# A minibinder against an HxlR-type helix-turn-helix domain

The binder covers a surface formed by three helical segments and adjoining loops of an HTH hxlR-type domain-containing protein from Actinomycetes. The surface combines nonpolar side chains with charged residues and exposed backbone.

Target sequence: MPGPCEGWGDDAPLIRSILDRVGDKWGILVIAVLRDTPMRYRQLHRSVPGISQRMLTLTLRHLERDGLVTRTVYPEVPPRVDYALTHLGVSLLEHVLGLAAWASSHSDEIRCHRDEFDQRQSGVV

Starting binder, 63 residues: MTAREKIEKMIREITADPDDYLLILIFAFLYLRSGEISREEFRELFRMAREAQEERIREAAAQ

Computed backbone of the complex, before any changes:
Amino acid sequence: MPGPCEGWGDDAPLIRSILDRVGDKWGILVIAVLRDTPMRYRQLHRSVPGISQRMLTLTLRHLERDGLVTRTVYPEVPPRVDYALTHLGVSLLEHVLGLAAWASSHSDEIRCHRDEFDQRQSGVV
Amino acid sequence: MTAREKIEKMIREITADPDDYLLILIFAFLYLRSGEISREEFRELFRMAREAQEERIREAAAQ
């Protein structure tokens, strides 16, 4: 019987790739700046200060491969190429915001635990 | 402090670390979603955050 674990295992590489996007500051930054409007490559590069062209290109390629960003060629003269979030890209950003909200809502409790841990680890009496 | 003022404070304290810029964008989106800032305010704060990070990066490169 194919169980939830077997089905989960079939999706494991895909899930790992999505979790990598969540943990990648350049990936989340690119998603965030594209939230409201499509951008051309140079606009996007300017909107993420400090990102290199190599890293931006690599990041966009990963996001496009995962279906989070789309690259659209418009028939203008000369042609215009825009990057935009897909429905999945927007949805992923909402989950990232949800995690941030969770951290914020539990911040006092987390801070308390961290302070207790740090006090024990000081080792100085 | 209003949501706008909280974001403006974060912008004033921004460093060249891209994590600071990301954090500001995250909070701005959260306040936009909750309705505590308008879409117009969000766009202005977004521009301010980008410009501030650019300046911190330029300052770091100058030294």

Binder helix 2 runs past target K25, L29, A32 and L97, while helix 3 reaches target V33, D36, S47 and P49. All structures and outcomes are computed rather than measured, with effects on binding inferred from the modelled interface. Each candidate makes changes to the baseline, the best binder so far, and is compared with it.

## Around target L97 and P49

Candidate 1 combines I26->Q, R39->A and E54->L and is predicted to bind worse. Binder Q26 keeps the contact with target L97 and adds A100, but places a polar amide against nonpolar groups. Alanine at 39 loses the salt bridge to target D36, while leucine at 54 still touches target P49. Either of the first two changes could outweigh a new contact between binder F27 and target S104.

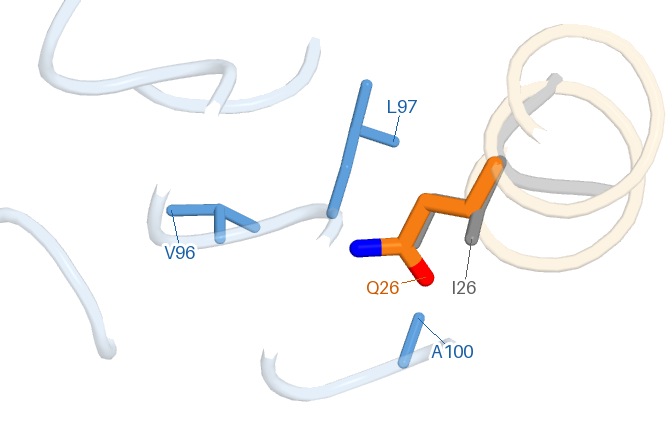
I26->Q beside target V96, L97 and A100, with the old side chain gray, the new one orange and target residues blue. Dashes in these pictures mark polar contacts in a single prediction; the text follows the consensus of the predictions, so the two can differ.

Candidate 2, with Q53->M and E54->W, is predicted to be advantageous. Both positions stay against target P49, and the tryptophan also lies against target R46 and hydrogen-bonds to its backbone. Nonpolar side chains plausibly cover the proline ring better than polar ones. Both changes enter the baseline.

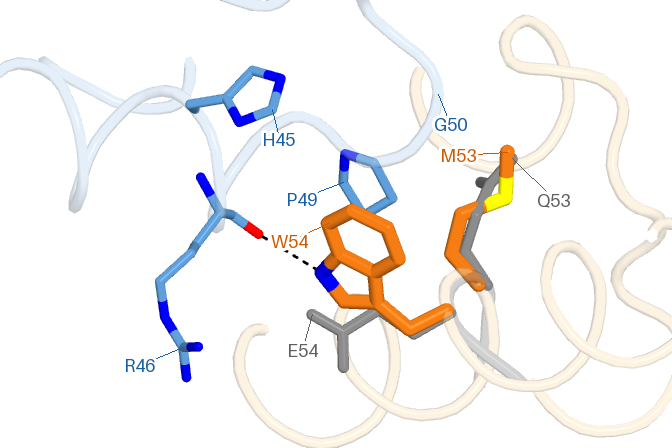
E54->W and Q53->M with target H45, R46, P49 and G50.

With R33->L and R50->M in candidate 3, the modelled interface deteriorates. Binder R33 only grazes target E94, L97 and G98 in this baseline, and leucine grazes L97 alone. Methionine at 50 rests on target S47, as arginine did. These small differences do not explain the outcome.

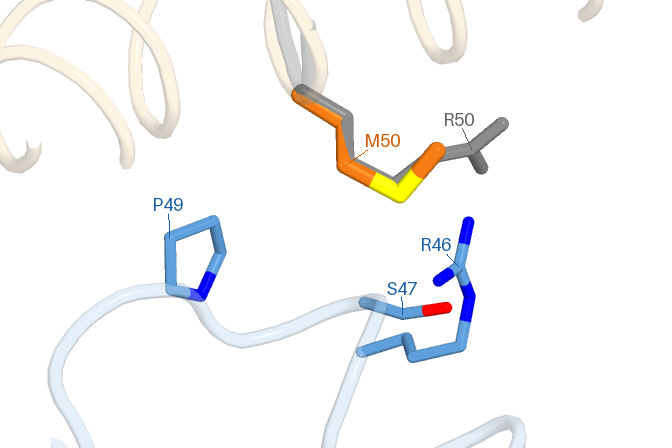
R50->M with target R46, S47 and P49.

Candidate 4 pairs L25->V with R50->M and is predicted to be tolerated, with no net gain. Valine remains in light contact with target L29 and A32 but leaves V33, and methionine adds target P49 to S47. Binder F29 gains target L93 and binder R33 hydrogen-bonds to the backbone of target L97, while binder P18 loses target K25. The baseline stands.

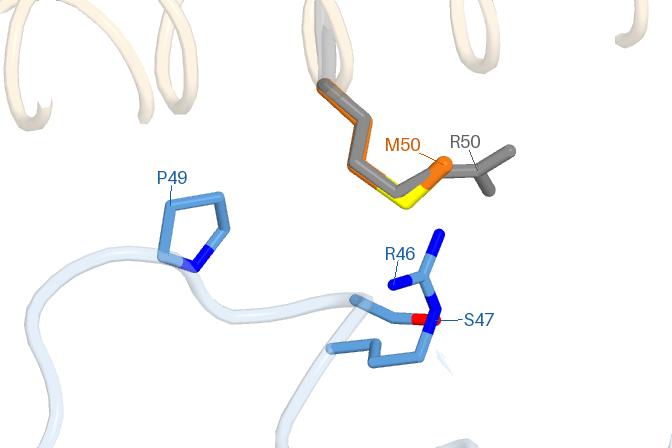
R50->M near target R46, S47 and P49.

Candidate 5 carries I26->L, F29->N and R50->M and is expected to enhance affinity. Leucine at 26 extends from target L97 to V96, suggesting a better fit to this nonpolar patch. Asparagine at 29 keeps target L97 but gives up A32 and R35, and methionine at 50 stays on target S47. Binder L25 settles on target A32, binder F27 reaches target S104, and binder R43 forms a salt bridge with target D36. No single change can take the credit, and all three are carried forward.

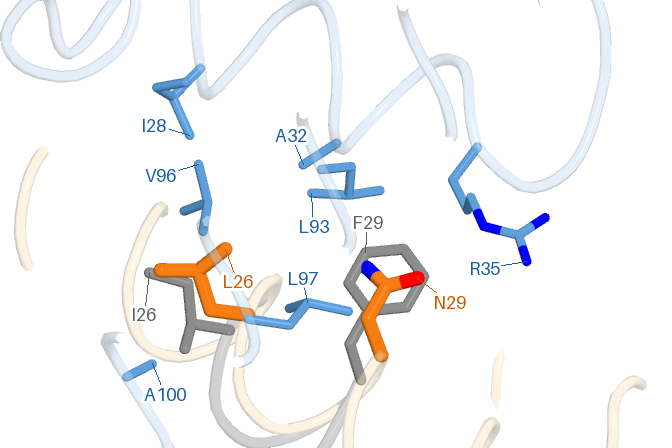
F29->N and I26->L among target I28, A32, R35, L93, V96, L97 and A100.

## Binder helices 2 and 3 across the target face

Y21->F, L26->W and M53->L, in candidate 6, are predicted to be severely damaging. No reliable bound arrangement emerges, so the new contacts are unknown. Phenylalanine lacks the hydroxyl with which binder Y21 can bond to the backbone of target S47, and tryptophan may be too bulky for target V96 and L97. The effect of leucine replacing the methionine on target P49 cannot be separated from these.

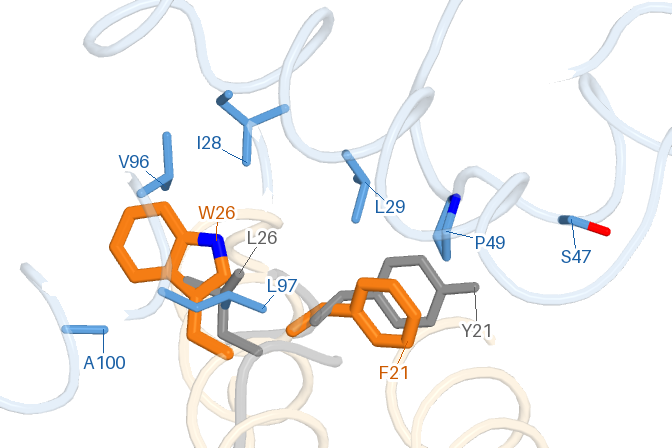
Y21->F and L26->W with target I28, L29, S47, P49, V96, L97 and A100.

Candidate 7 introduces E40->A, W54->A and I57->V, and predicted binding is essentially unchanged. Position 40 has no lasting target contact in either form. Alanine at 54 loses target R46 but keeps P49, valine at 57 adds target G50, and binder M50 also reaches target P49. The tryptophan therefore appears dispensable when the proline stays covered. The baseline is retained.

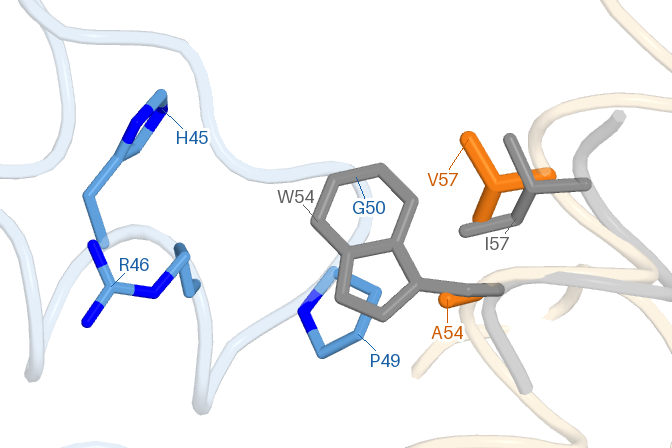
W54->A and I57->V with target H45, R46, P49 and G50.

In candidate 8, L22->M, F42->K and I57->R are predicted to be tolerated, without displacing the baseline. Methionine meets the same target K25, I28 and L29 as leucine, and arginine at 57 touches target P49 and G50. Lysine at 42 turns a packing contact with target D36 into a salt bridge, but binder R43 loses its own. Helix 2 gains contacts with target I28, L29 and A100, while binder F46 loses target V33 and M39, so the exchanges may cancel.

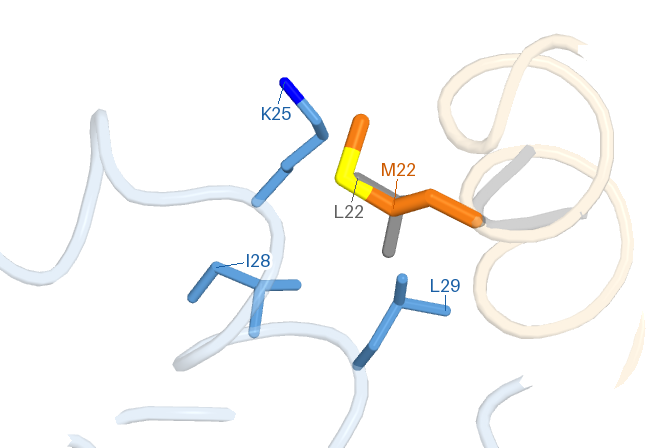
L22->M with target K25, I28 and L29.

Candidate 9, with L26->V, N29->Q and R39->Q, is expected to reduce affinity. The shorter valine keeps target L97 but loses V96, and glutamine at 39 replaces the salt bridge to target D36 with a hydrogen bond. These losses apparently outweigh the gains of binder Q29, which contacts target R35 and bonds to the backbone of target A32.

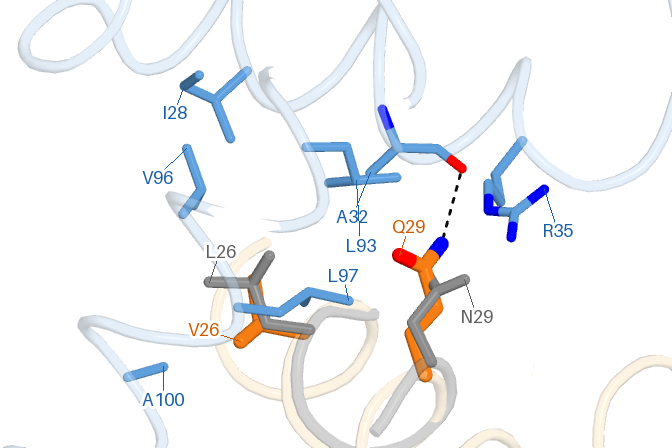
N29->Q and L26->V among target I28, A32, R35, L93, V96, L97 and A100.

D19->E, L26->V and R43->L make up candidate 10, which is predicted to destabilize the complex. Glutamate makes fuller contact with target K25 than aspartate did, but valine again misses target V96. Leucine at 43 cannot pair with the charge of target D36 and only brushes it, and binder F46 loses target M39.

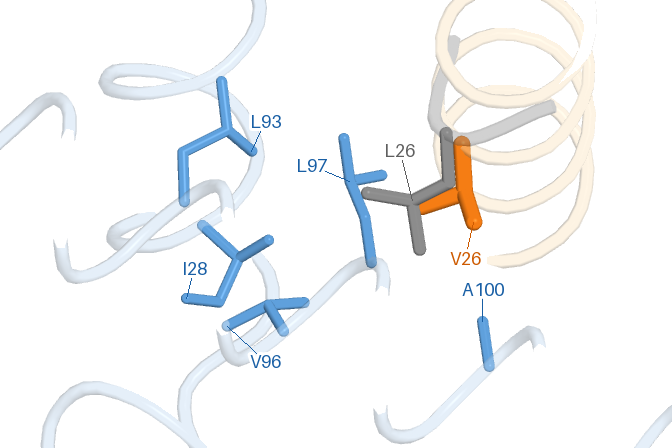
L26->V with target I28, L93, V96, L97 and A100.

Candidate 11 combines Y21->F with L26->F and is predicted to bind far worse. Again the model finds no dependable placement for the binder. Position 53 is untouched here, so removing the tyrosine hydroxyl near target S47 while putting an aromatic ring at the site facing target V96 and L97 is enough to cause this.

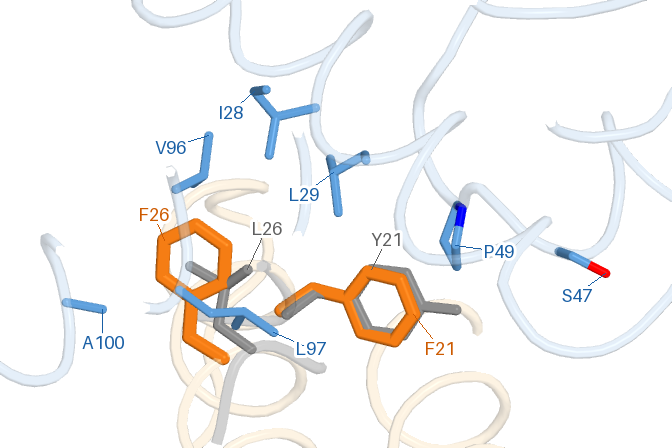
Y21->F and L26->F with target I28, L29, S47, P49, V96, L97 and A100.

## Target D36, S47 and the neighboring helices

For candidate 12, R43->K and M50->Q, the modelled interface deteriorates. Lysine preserves the charge but makes no sustained target contact, suggesting that arginine's reach and geometry matter for pairing with target D36 from this position. Glutamine adds a hydrogen bond to target S47 without rescuing the candidate, and binder F46 loses target M39.

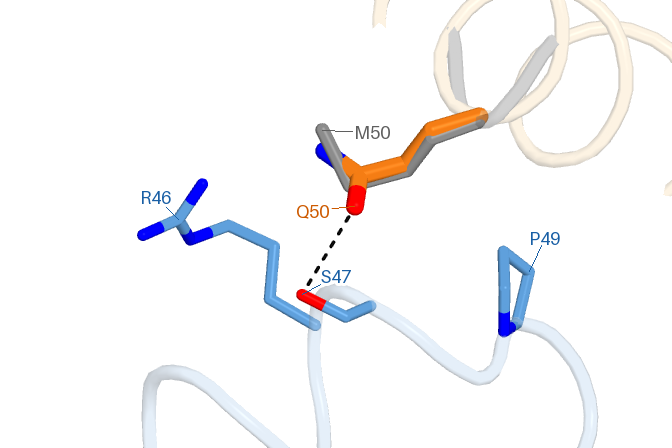
M50->Q with target R46, S47 and P49.

Candidate 13, with L30->W and R43->L, is predicted to be damaging. Tryptophan touches the same target L97 and A101 as leucine, so its bulk adds no new partner, and binder F27 loses target S104. Leucine at 43 lies against target D36 without a salt bridge. Each candidate replacing binder R43 has fared worse, although always with other changes present.

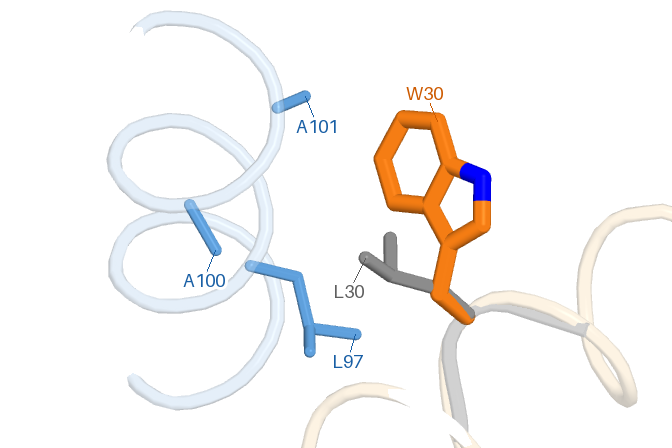
L30->W with target L97, A100 and A101.

L25->V and R33->L, together in candidate 14, are predicted to stabilize the complex. Valine contacts target L29 as well as A32. Leucine at 33 gives up a salt bridge to target E94 and sits only loosely near target R35, E94 and L97. Binder N29 now bonds to the backbone of target A32, binder F27 gains target A100, and binder F46 trades target M39 for S47, suggesting that the binder seats better overall. Both changes join the baseline. Neither brought a gain in its earlier combination, so context appears to matter.

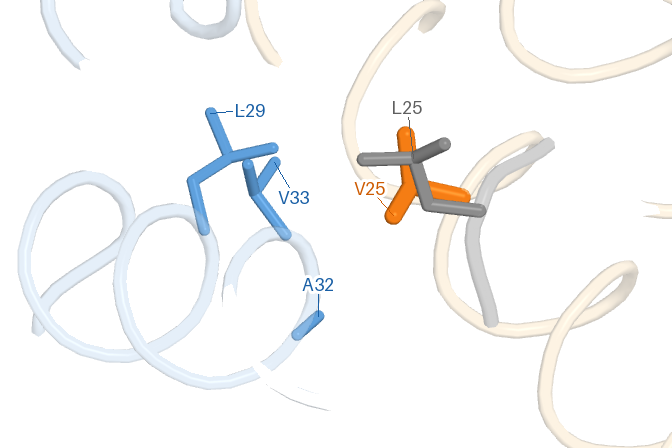
L25->V with target L29, A32 and V33.

Candidate 15 makes Y21->F, N29->V and W54->S and is predicted to bind worse. Each change removes a hydrogen bond to target backbone, at S47, A32 and R46 respectively. Valine also loses target R35, serine only skims target P49, and binder M50 shifts from target R46 to P49. Phenylalanine still rests on target L29 and P49, which suggests that the aromatic residues at binder position 26 contributed to the more severe earlier outcomes.

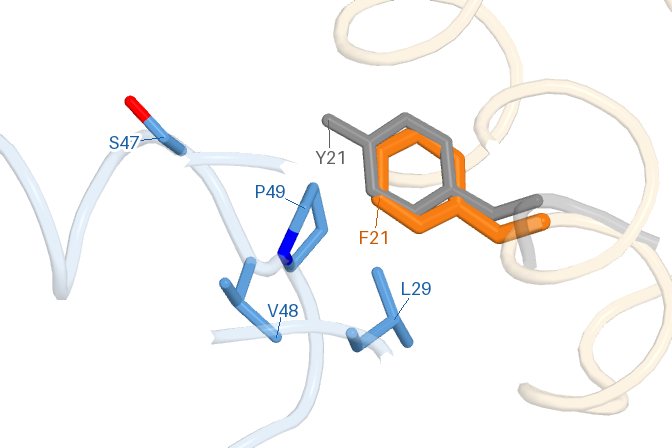
Y21->F with target L29, S47, V48 and P49.

Candidate 16, with L33->Y and M50->D, is expected to reduce affinity sharply. Tyrosine lies against target E94, but the short, charged aspartate keeps only faint contact with target R46, S47 and P49, where methionine was seated on the first two. Binder N29 loses target R35, and binder R39 loses its bond to the backbone of target D36. Either change could be responsible for this wider loosening.

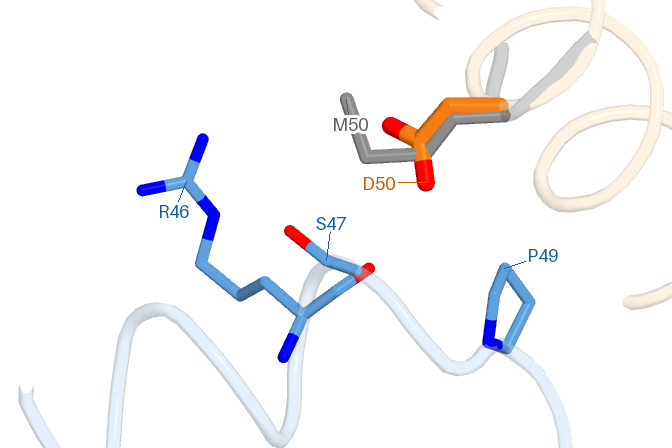
M50->D with target R46, S47 and P49.

## The whole interface

The best design is candidate 14, carrying L25->V, I26->L, F29->N, R33->L, R50->M, Q53->M and E54->W. It is predicted to bind far better than the starting binder, and its interface is modelled with confidence.

Final sequence: MTAREKIEKMIREITADPDDYLLIVLFANLYLLSGEISREEFRELFRMAMEAMWERIREAAAQ

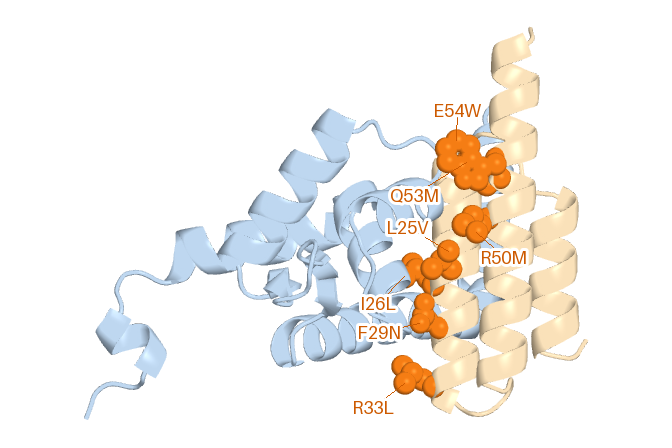
The final complex, with the target pale blue, the binder pale orange and side chains that differ from the start as orange spheres.

On binder helix 2, the predictions favor medium-sized nonpolar side chains: leucine or methionine at 22 and valine at 25 against target L29 and its neighbors, and leucines at 26 and 30 against target V96, L97 and A101. Binder F27 covers target A100 and S104. Binder Y21 and N29 supply hydrogen bonds to target backbone at S47 and A32.

On helix 3, they favor arginines at 39 and 43 for target D36, phenylalanine at 46 for target V33, methionine at 50 for target R46 and S47, and nonpolar cover for target P49 from positions 53 and 54, with latitude in size at 54 and in chemistry at 57.

Because changes came in groups, the cautions are inferences. The predictions disfavor aromatic, polar or shorter side chains at binder position 26, removing the hydroxyl of binder Y21, replacing either arginine facing target D36, and combining tyrosine at 33 with aspartate at 50.